# Tuning a minibinder against the molybdopterin synthase catalytic subunit

Target, the catalytic subunit from Spiribacter: MTERVDAAAIDLDQLFDDTASADAGAVVVFGGTVRRHHAGQSVTDIEYSAYAPLAERALATVESEALSRFDIISCAIRHRTGRLAVGELSVVVVVRAAHRAEAFDAARFAIDRLKATAPVWKRETYADGSQVYQQGETLPGAGESVE

Starting binder, 67 residues: GRPRLNAAINAVFERVARRDEIISARIFIRRVRDDDELHVRLVLRVRDSDGRERYRTVVFRVRERDQ

Predicted starting complex, target first:
């Protein structure tokens, strides 16, 4: 039982070992990495934050949705929190399936779904020292009123 | 300790969670010019004790201090 949302670096080798299956003919891995450039600015680091109780459940839900919608063997998602340097993995999706088509489809579904539903936000720091907060969607929400 | 932003967001989640089950959330953060003030909008999908699902929107401002 490994926590899906964690400050520790994502261990790809462990994920491969934990998801291994003799019935799998395909594995698809998606990795989100910290990019050097964003919007013409040089990024020096990113800090990811989450409301952990909900983020953990959200990722588990995406894994379950992938299993129910696609003919796959497993879907494992890990998201890192804390301060990350350029090139580090922030999120990983590992899908195993008998055949490649379902593995690709499920991996695409999982990453798109988790970016839409997981309560994760990030702060990007640029070379000039400026900082910007960002999250997965740029669309307006259900208004700006207080409940 | 945690940044003031993270503490404020977590406090809102905990307050809502005491009354309703939180199903999903979207978080929008932008910097308000000139003084490290952040505008935060949380859009929560919740289920109440009757099983009804609805959206709650919480908007607040918080100063980011240090870090």
């Amino acid at each position: 039982m490994t926590e899906r949302v964690d400050a520790a670096a994502i261990d790809l080798d462990q994920l491969f070992d934990d998801t291994a299956s003799a019935d799998a003919g395909a594995v698809v891995v998606f990795g989100g990495t910290v990019r050097r450039h964003h919007a013409g600015q040089s990024v020096t680091d990113i800090e990811y934050s989450a409301y952990a109780p909900l983020a953990e459940r959200a990722l588990a839900t995406v894994e379950s949705e992938a299993l129910s919608r696609f003919d796959i063997i497993s879907c494992a998602i890990r998201h890192r929190t804390g301060r990350l340097a350029v090139g580090e993995l922030s999120v990983v999706v590992v899908v195993r399936a008998a055949h490649r088509a379902e593995a690709f489809d499920a991996a695409r579904f999982a990453i798109d779904r988790l970016k839409a539903t997981a309560p994760v936000w990030k702060r990007e720091t640029y070379a000039d020292g400026s900082q910007v907060y960002q999250q997965g969607e740029t669309l307006p929400g259900a208004g700006e009123s207080v409940e | 300790g945690r940044p003031r932003l993270n503490a404020a967001i977590n406090a809102v989640f905990e307050r809502v969670a005491r009354r309703d089950e939180i199903i999903s959330a979207r978080i929008f953060i932008r910097r308000v010019r000139d003084d490290d003030e952040l505008h935060v909008r949380l859009v929560l999908r919740v289920r109440d004790s009757d099983g009804r699902e609805r959206y709650r929107t919480v908007v607040f401002r918080v100063r980011e201090r240090d870090q």

The site centres on the target's Tyr51, Pro119, Trp121 and Tyr133, with helical Leu54, Arg57 and Thr117 on one flank and polar Glu47, Ser49, Arg123 and Gln131 on the other. The binder covers it mainly with its first helix and first strand. Every structure and effect here is a model's prediction, untested by experiment.

Each trial modifies the working design, initially the starting binder. Changed residues always belong to the binder, and the partners they touch belong to the target.

## Trial 1: R2P+I22L+D66R

Loop residues Arg2 and Asp66 have no lasting partners. Ile22, in the first strand, rests against Leu54 and hydrogen-bonds to Arg57 through its backbone.

The combination is predicted to be beneficial and becomes the working design. Pro2 settles against Arg123 and Tyr133, Leu22 keeps both contacts, and Arg66 stays free. Binder Gly1 gains a backbone hydrogen bond to Glu47, Phe13 reaches Pro119 and Ser24 reaches Thr117, although Glu64 lets go of Arg123 and Tyr133. Proline may steady the N-terminus, but its contribution is not isolated.

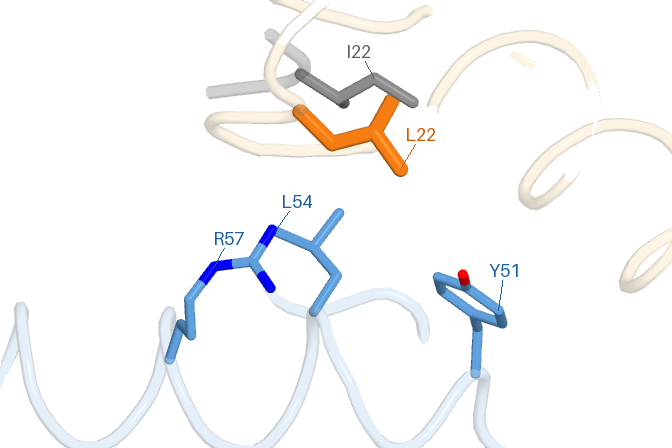
I22L beside target Tyr51, Leu54 and Arg57, with the old side chain gray, the new one orange and target residues blue. Here and below, any dashes link polar atoms that lie close in one sampled model; the description keeps to bonds found in a majority of the models.

## Trial 2: A17I+L22F+I23V

Helical Ala17 grazes Tyr51. On the strand, Leu22 holds Leu54 and Arg57, and Ile23 brushes Leu54.

This variant is predicted to bind much more weakly and is dropped. Ile17 and Phe22 both meet Leu54, and Phe22 also reaches Pro119, but the backbone bond to Arg57 disappears. Val23 sits clear. The added bulk may crowd this corner and displace the strand.

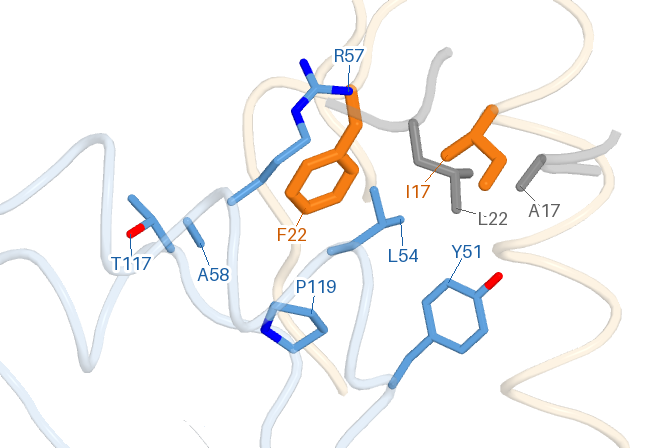
L22F and A17I near target Tyr51, Leu54, Arg57 and Pro119.

## Trial 3: F13L+E14D+L38F

On the helix, Phe13 lies against Tyr51 and Pro119, while Glu14 touches and hydrogen-bonds to Tyr51. Leu38, in the second strand, contacts Tyr133.

The set is predicted to be deleterious and is not kept. Asp14 and Phe38 preserve their predecessors' contacts, but Leu13 reaches only Tyr51. Binder Ser24 and Ala25 both lose Thr117, including Ala25's backbone-to-backbone hydrogen bond. Leucine may be too small to bridge the tyrosine and proline rings.

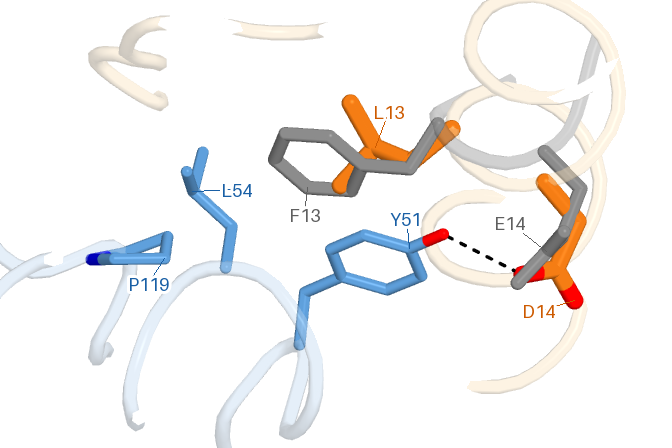
F13L and E14D with target Tyr51, Leu54 and Pro119.

## Trial 4: F13M+R26N+Q67L

Phe13 spans Tyr51 and Pro119, strand residue Arg26 leans on Ala116, and terminal Gln67 is unengaged.

Binding is predicted to be weaker, so the working design stands. Asn26 hydrogen-bonds to the Ala116 backbone and Leu67 skims Gln131, while binder Asn6 stops resting on Trp121. Like leucine, Met13 keeps Tyr51 but misses Pro119, suggesting that a broad, flat ring fits here better than an aliphatic chain.

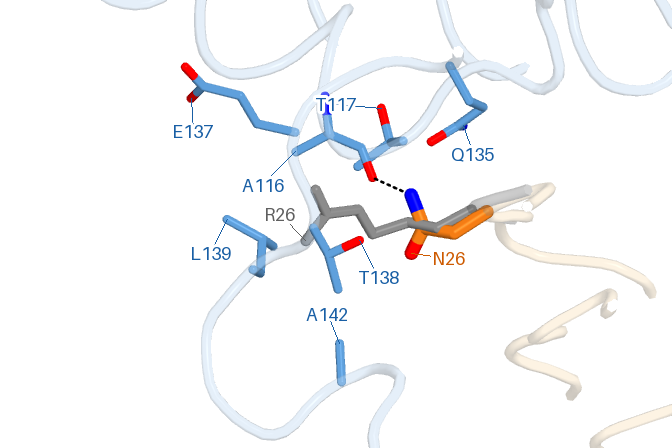
R26N near target Ala116, Thr117 and Glu137.

## Trial 5: L5V+I23L+F28Y

Leu5, early in the helix, contacts Tyr133. Ile23 lightly touches Leu54, and Phe28, in the same strand, lies against Gln135.

These changes are predicted to be deleterious and are discarded. Val5 and Leu23 keep similar contacts, but Tyr28 loses its partner. The binder moves, giving up Gly1's bond to Glu47, Phe13's contact with Pro119 and Ser24's with Thr117. These losses may explain the result, though which change triggers them is unclear.

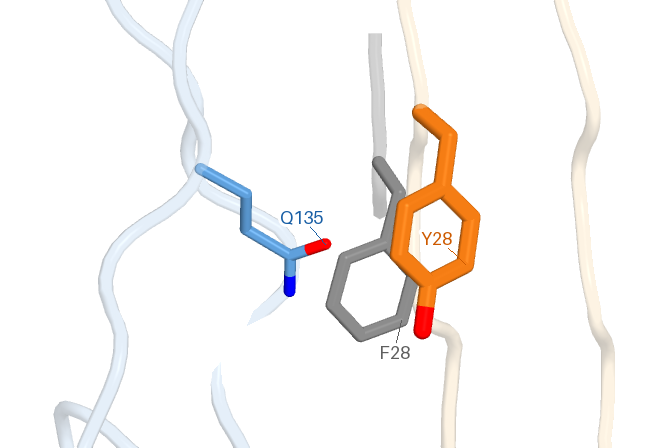
F28Y beside target Gln135.

## Trial 6: L5K+R30I+R31D

Leu5 sits against Tyr133. Near the end of the first strand, Arg30 grazes Glu144 and Arg31 hydrogen-bonds to Gln131.

The variant is predicted to bind more tightly and becomes the working design. Lys5 still touches Tyr133, presumably through its hydrocarbon stem, and Ile30 is free of the target. Asp31 nestles against Val132 and Tyr133 and hydrogen-bonds to the latter's backbone. As the binder resettles, Ala25 gains Pro119 and Ile29 gains Gln134, while Gly1 loses Glu47 and Ile27 loses Pro119. Aspartate's backbone bond may help, as may isoleucine's preference for strands.

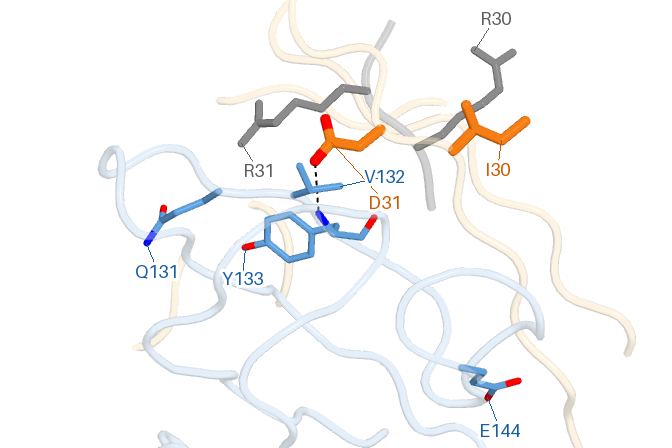
R31D and R30I with target Gln131, Val132, Tyr133 and Glu144.

## Trial 7: I9R+F13M+R33M

Helical Ile9 contacts Trp121, and Phe13 covers Tyr51 and Pro119. Loop residue Arg33 hydrogen-bonds to Ser130 and touches Val132.

The effect is predicted to be strongly deleterious, and the set is rejected. No reliable binding arrangement emerges, so new contacts cannot be read. Placing a charge against the tryptophan while removing the neighbouring phenylalanine plausibly disrupts the hydrophobic centre.

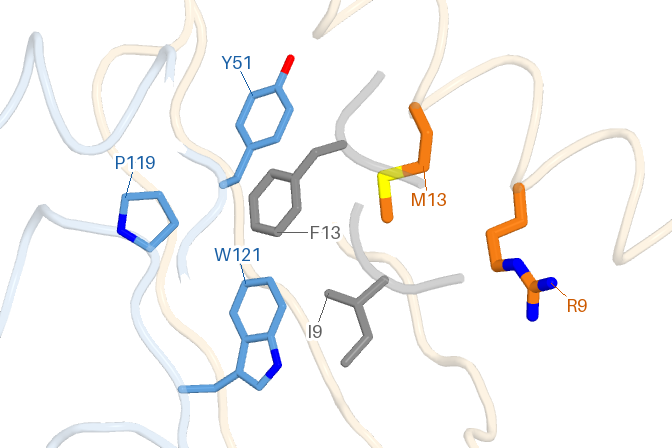
F13M and I9R laid onto the earlier pose, with target Tyr51, Pro119 and Trp121.

## Trial 8: I9F+L22R+D31Y

Ile9 meets Trp121, Leu22 holds Leu54 and Arg57, and Asp31 engages Val132 and Tyr133.

Far weaker binding is predicted, and the working design stays. The model cannot place this binder with confidence. Arg22 would bring positive charge near target Arg57, and both new rings would need extra room; any of these could be responsible.

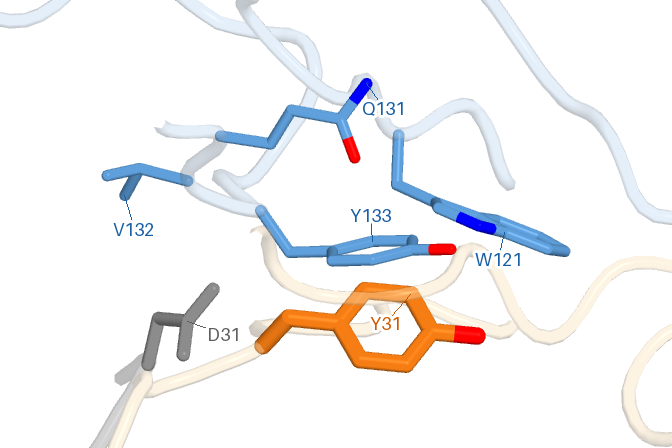
D31Y laid onto the earlier pose, with target Trp121, Gln131, Val132 and Tyr133.

## Trial 9: E14Y+S24H+A25E

Glu14 hydrogen-bonds to Tyr51. On the strand, Ser24 touches Thr117, while Ala25 pairs with that residue's backbone and sits against Pro119.

This trio is predicted to be highly deleterious and is set aside. The complex has no dependable geometry. Backbone pairing requires a close approach, which larger side chains at 24 and 25 may obstruct, although Tyr14 could also contribute.

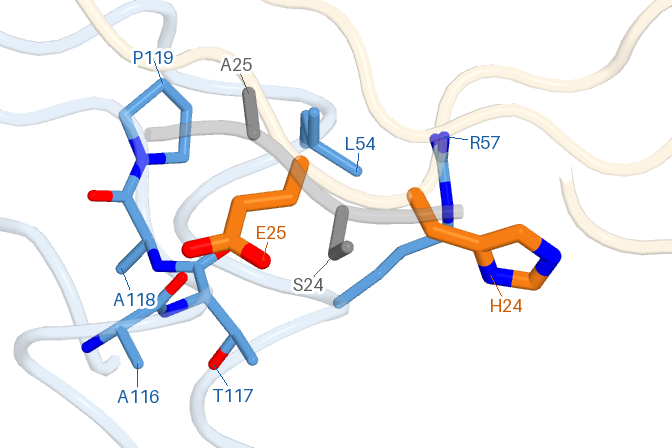
A25E and S24H laid onto the earlier pose, with target Ala116, Thr117, Ala118 and Pro119.

## Trial 10: N10K+I27W+D31M

Helical Asn10 skims Ala50, Tyr51 and Trp121. Strand residue Ile27 rests on Trp121, and Asp31 contacts Val132 and Tyr133.

The variant is predicted to bind much more weakly and is not adopted. Lys10 reaches Trp121, but Trp27 lies against Leu139 instead, and Met31 has no partner. In the altered pose, binder Ile29 loses Trp121 and Tyr133, and Ser24 loses Thr117. Tryptophan is probably too large for the space isoleucine fills.

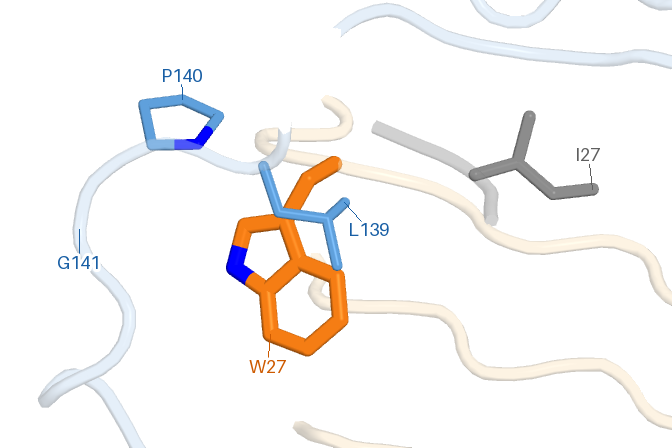
I27W, with the old binder laid onto the new pose, near target Leu139, Pro140 and Gly141.

## Trial 11: K5T+E14D+D31R

Lys5 touches Tyr133, Glu14 bonds to Tyr51, and Asp31 lies along Val132 and Tyr133, bonding to the latter's backbone.

Together these changes are predicted to be beneficial, and they are carried forward. Thr5 only grazes Tyr133, Asp14 maintains the Tyr51 contacts, and the restored Arg31 again hydrogen-bonds to Gln131. The binder repositions, adding hydrogen bonds from Gly1's backbone to Glu47 and Ser49 and from Glu64 to Tyr133. These may outweigh Asn6's lost contact with Trp121 and Ile29's with Gln134. The result also suggests that E14D was not the main liability in trial 3.

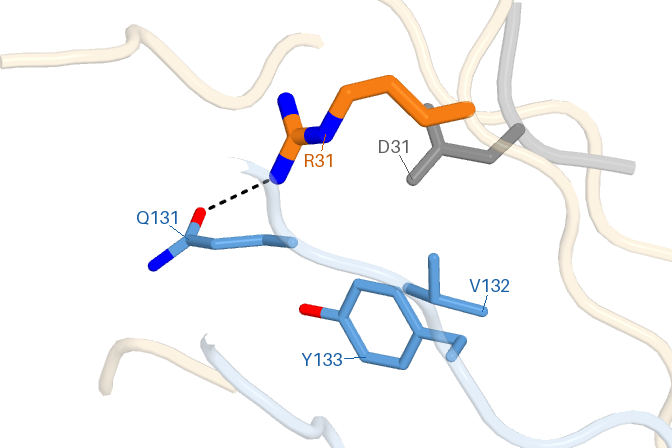
D31R beside target Gln131, Val132 and Tyr133.

## Trial 12: L22P+F28Y+L38Y

Leu22 engages Leu54 and Arg57, Phe28 now lies against Thr138, and Leu38 touches Tyr133.

The variant is predicted to bind more weakly and is dropped. Pro22 retains both contacts, Tyr28 meets Glu137, and Tyr38 adds a hydrogen bond to the Tyr133 backbone. Binder Thr5 and Asn6 also gain contacts, but the binder slides: Gly1 loses Glu47 and Ser49, and Asn10 loses Tyr51. The local gains apparently fail to repay that displacement.

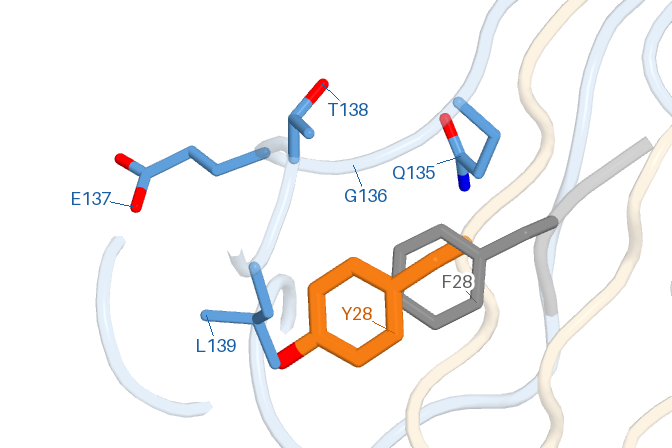
F28Y near target Glu137, Thr138 and Leu139.

## Trial 13: G1D+N10Q+I23L

Gly1 bonds through its backbone to Glu47 and Ser49, Asn10 rests against Tyr51, and Ile23 brushes Leu54.

The set is predicted to be severely deleterious and is discarded. Asp1 detaches, Gln10 trades Tyr51 for a hydrogen bond to the Ala50 backbone, and Leu23 remains marginal. Binder Ala25 loses Pro119 as Ile27 gains it. Repulsion between aspartate and target Glu47 could explain the released terminus.

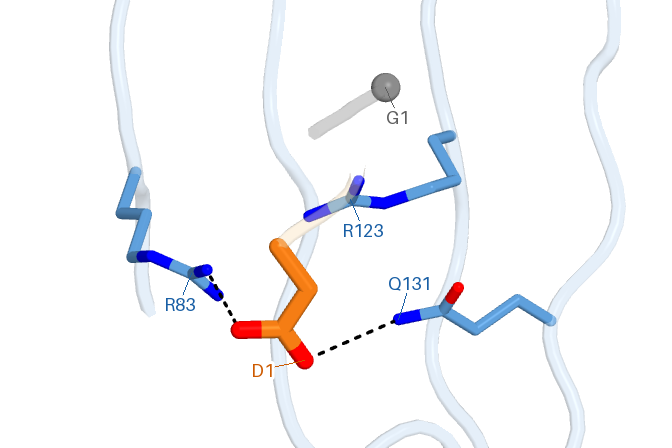
G1D, with the old binder laid onto the new pose, and target Arg83, Arg123 and Gln131.

## Trial 14: F13L+I27T+L38F

Phe13 contacts Tyr51 and Pro119, Ile27 contacts Trp121, and Leu38 contacts Tyr133.

Much weaker binding is predicted, leaving the working design in place. No trustworthy docking results. F13L and L38F still allowed a defined complex in trial 3, which points to the smaller, polar Thr27 covering Trp121 poorly, though the rest of the binder also differs.

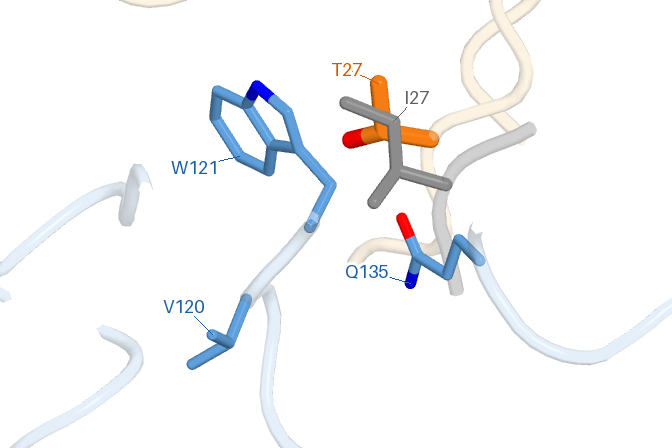
I27T with target Val120, Trp121 and Gln135.

## Trial 15: N6Y+I29A+E64Q

Helical Asn6 hydrogen-bonds to Ser49, strand residue Ile29 bridges Trp121 and Tyr133, and loop residue Glu64 touches and bonds to Tyr133.

These changes are predicted to be strongly deleterious and are rejected. The binder's placement becomes too uncertain to assign contacts. Alanine would leave a gap between the target's rings, while tyrosine may overfill the polar spot by Ser49.

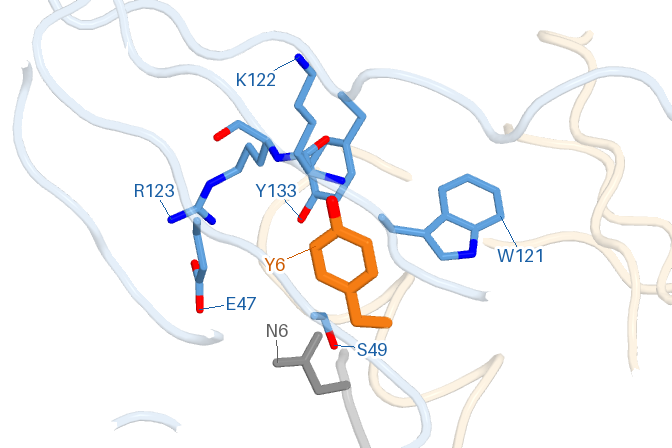
N6Y near target Glu47, Ser49, Trp121 and Tyr133.

## Trial 16: P2Q+I29N+E64L

Pro2 now only skims Glu47, Arg123 and Tyr133. Ile29 spans Trp121 and Tyr133, and Glu64 bonds to Tyr133.

The variant is predicted to bind far more weakly and is not kept. Gln2 hydrogen-bonds to Glu47 and Arg123. Asn29 bonds to the Tyr133 backbone and touches Leu139, but leaves Trp121. Leu64 disengages, and the repositioned binder loses Gly1's bond to Ser49. New polar bonds seem a poor substitute for nonpolar cover over the rings.

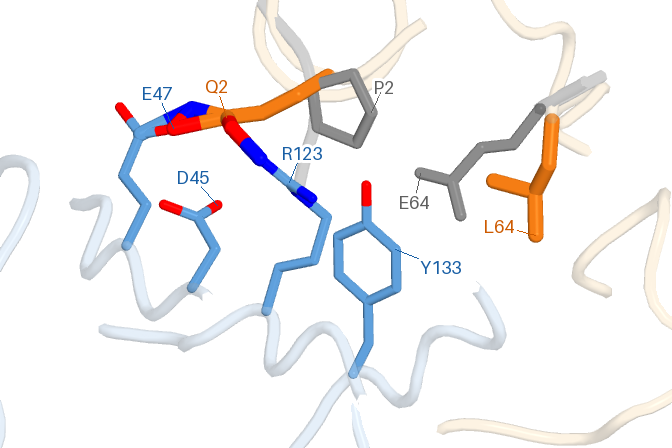
P2Q and E64L, with the old binder laid onto the new pose, near target Glu47, Arg123 and Tyr133.

## Trial 17: D14N+I30T+R31M

Asp14 hydrogen-bonds to Tyr51, Ile30 has no regular partner, and Arg31 hydrogen-bonds to Gln131.

The combination is predicted to be highly deleterious and is dropped. Asn14 keeps the Tyr51 contacts and Thr30 stays free, but Met31 only grazes Gln131. Binder Asn10 loses Tyr51, Ala25 loses Pro119 and Glu64 loses its bond to Tyr133, while Pro2 and Ile27 each gain contact. Methionine cannot replace arginine's hydrogen bond, though that alone may not explain so large a decline.

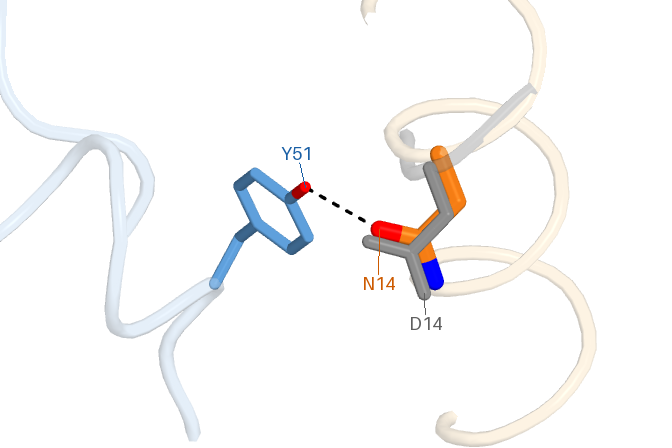
D14N beside target Tyr51.

## What this target wants

The best design comes from trial 11 and carries R2P+L5T+E14D+I22L+R30I+D66R relative to the start. It is predicted to bind much more tightly than the starting binder, with a confidently modelled interface.

Final binder: GPPRTNAAINAVFDRVARRDELISARIFIIRVRDDDELHVRLVLRVRDSDGRERYRTVVFRVRERRQ

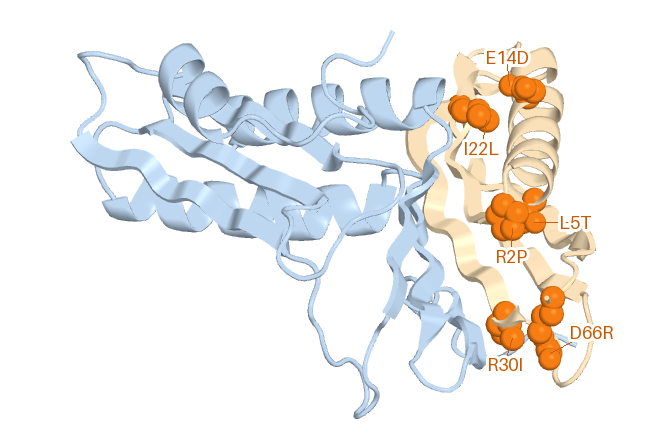
The final complex, with the target pale blue, the binder pale orange and side chains that differ from the start as orange spheres.

The predictions favor a closely fitted hydrophobic centre: binder Ile9, Ile27 and Ile29 against target Trp121, Ile29 and Leu38 against Tyr133, and aromatic Phe13 across Tyr51 and Pro119. Leu22 suits Leu54 while keeping its backbone bond to Arg57, and small residues at 24 and 25 appear to let the strand pair with Thr117.

Around that centre, they favor polar anchors: binder Gly1 at Glu47 and Ser49, Asn6 at Ser49, Asn10 and an acidic residue 14 at Tyr51, Glu64 at Tyr133, and a hydrogen-bonding arginine or aspartate at 31.

Because every trial combines changes, these positional preferences remain inferences. The predictions argue against shrinking, enlarging or polarizing the central isoleucines, replacing Phe13 with an aliphatic chain, adding bulk at 22, 24 or 25, and putting an acid at position 1. Extra peripheral hydrogen bonds are not expected to compensate for uncovering the target's aromatic rings.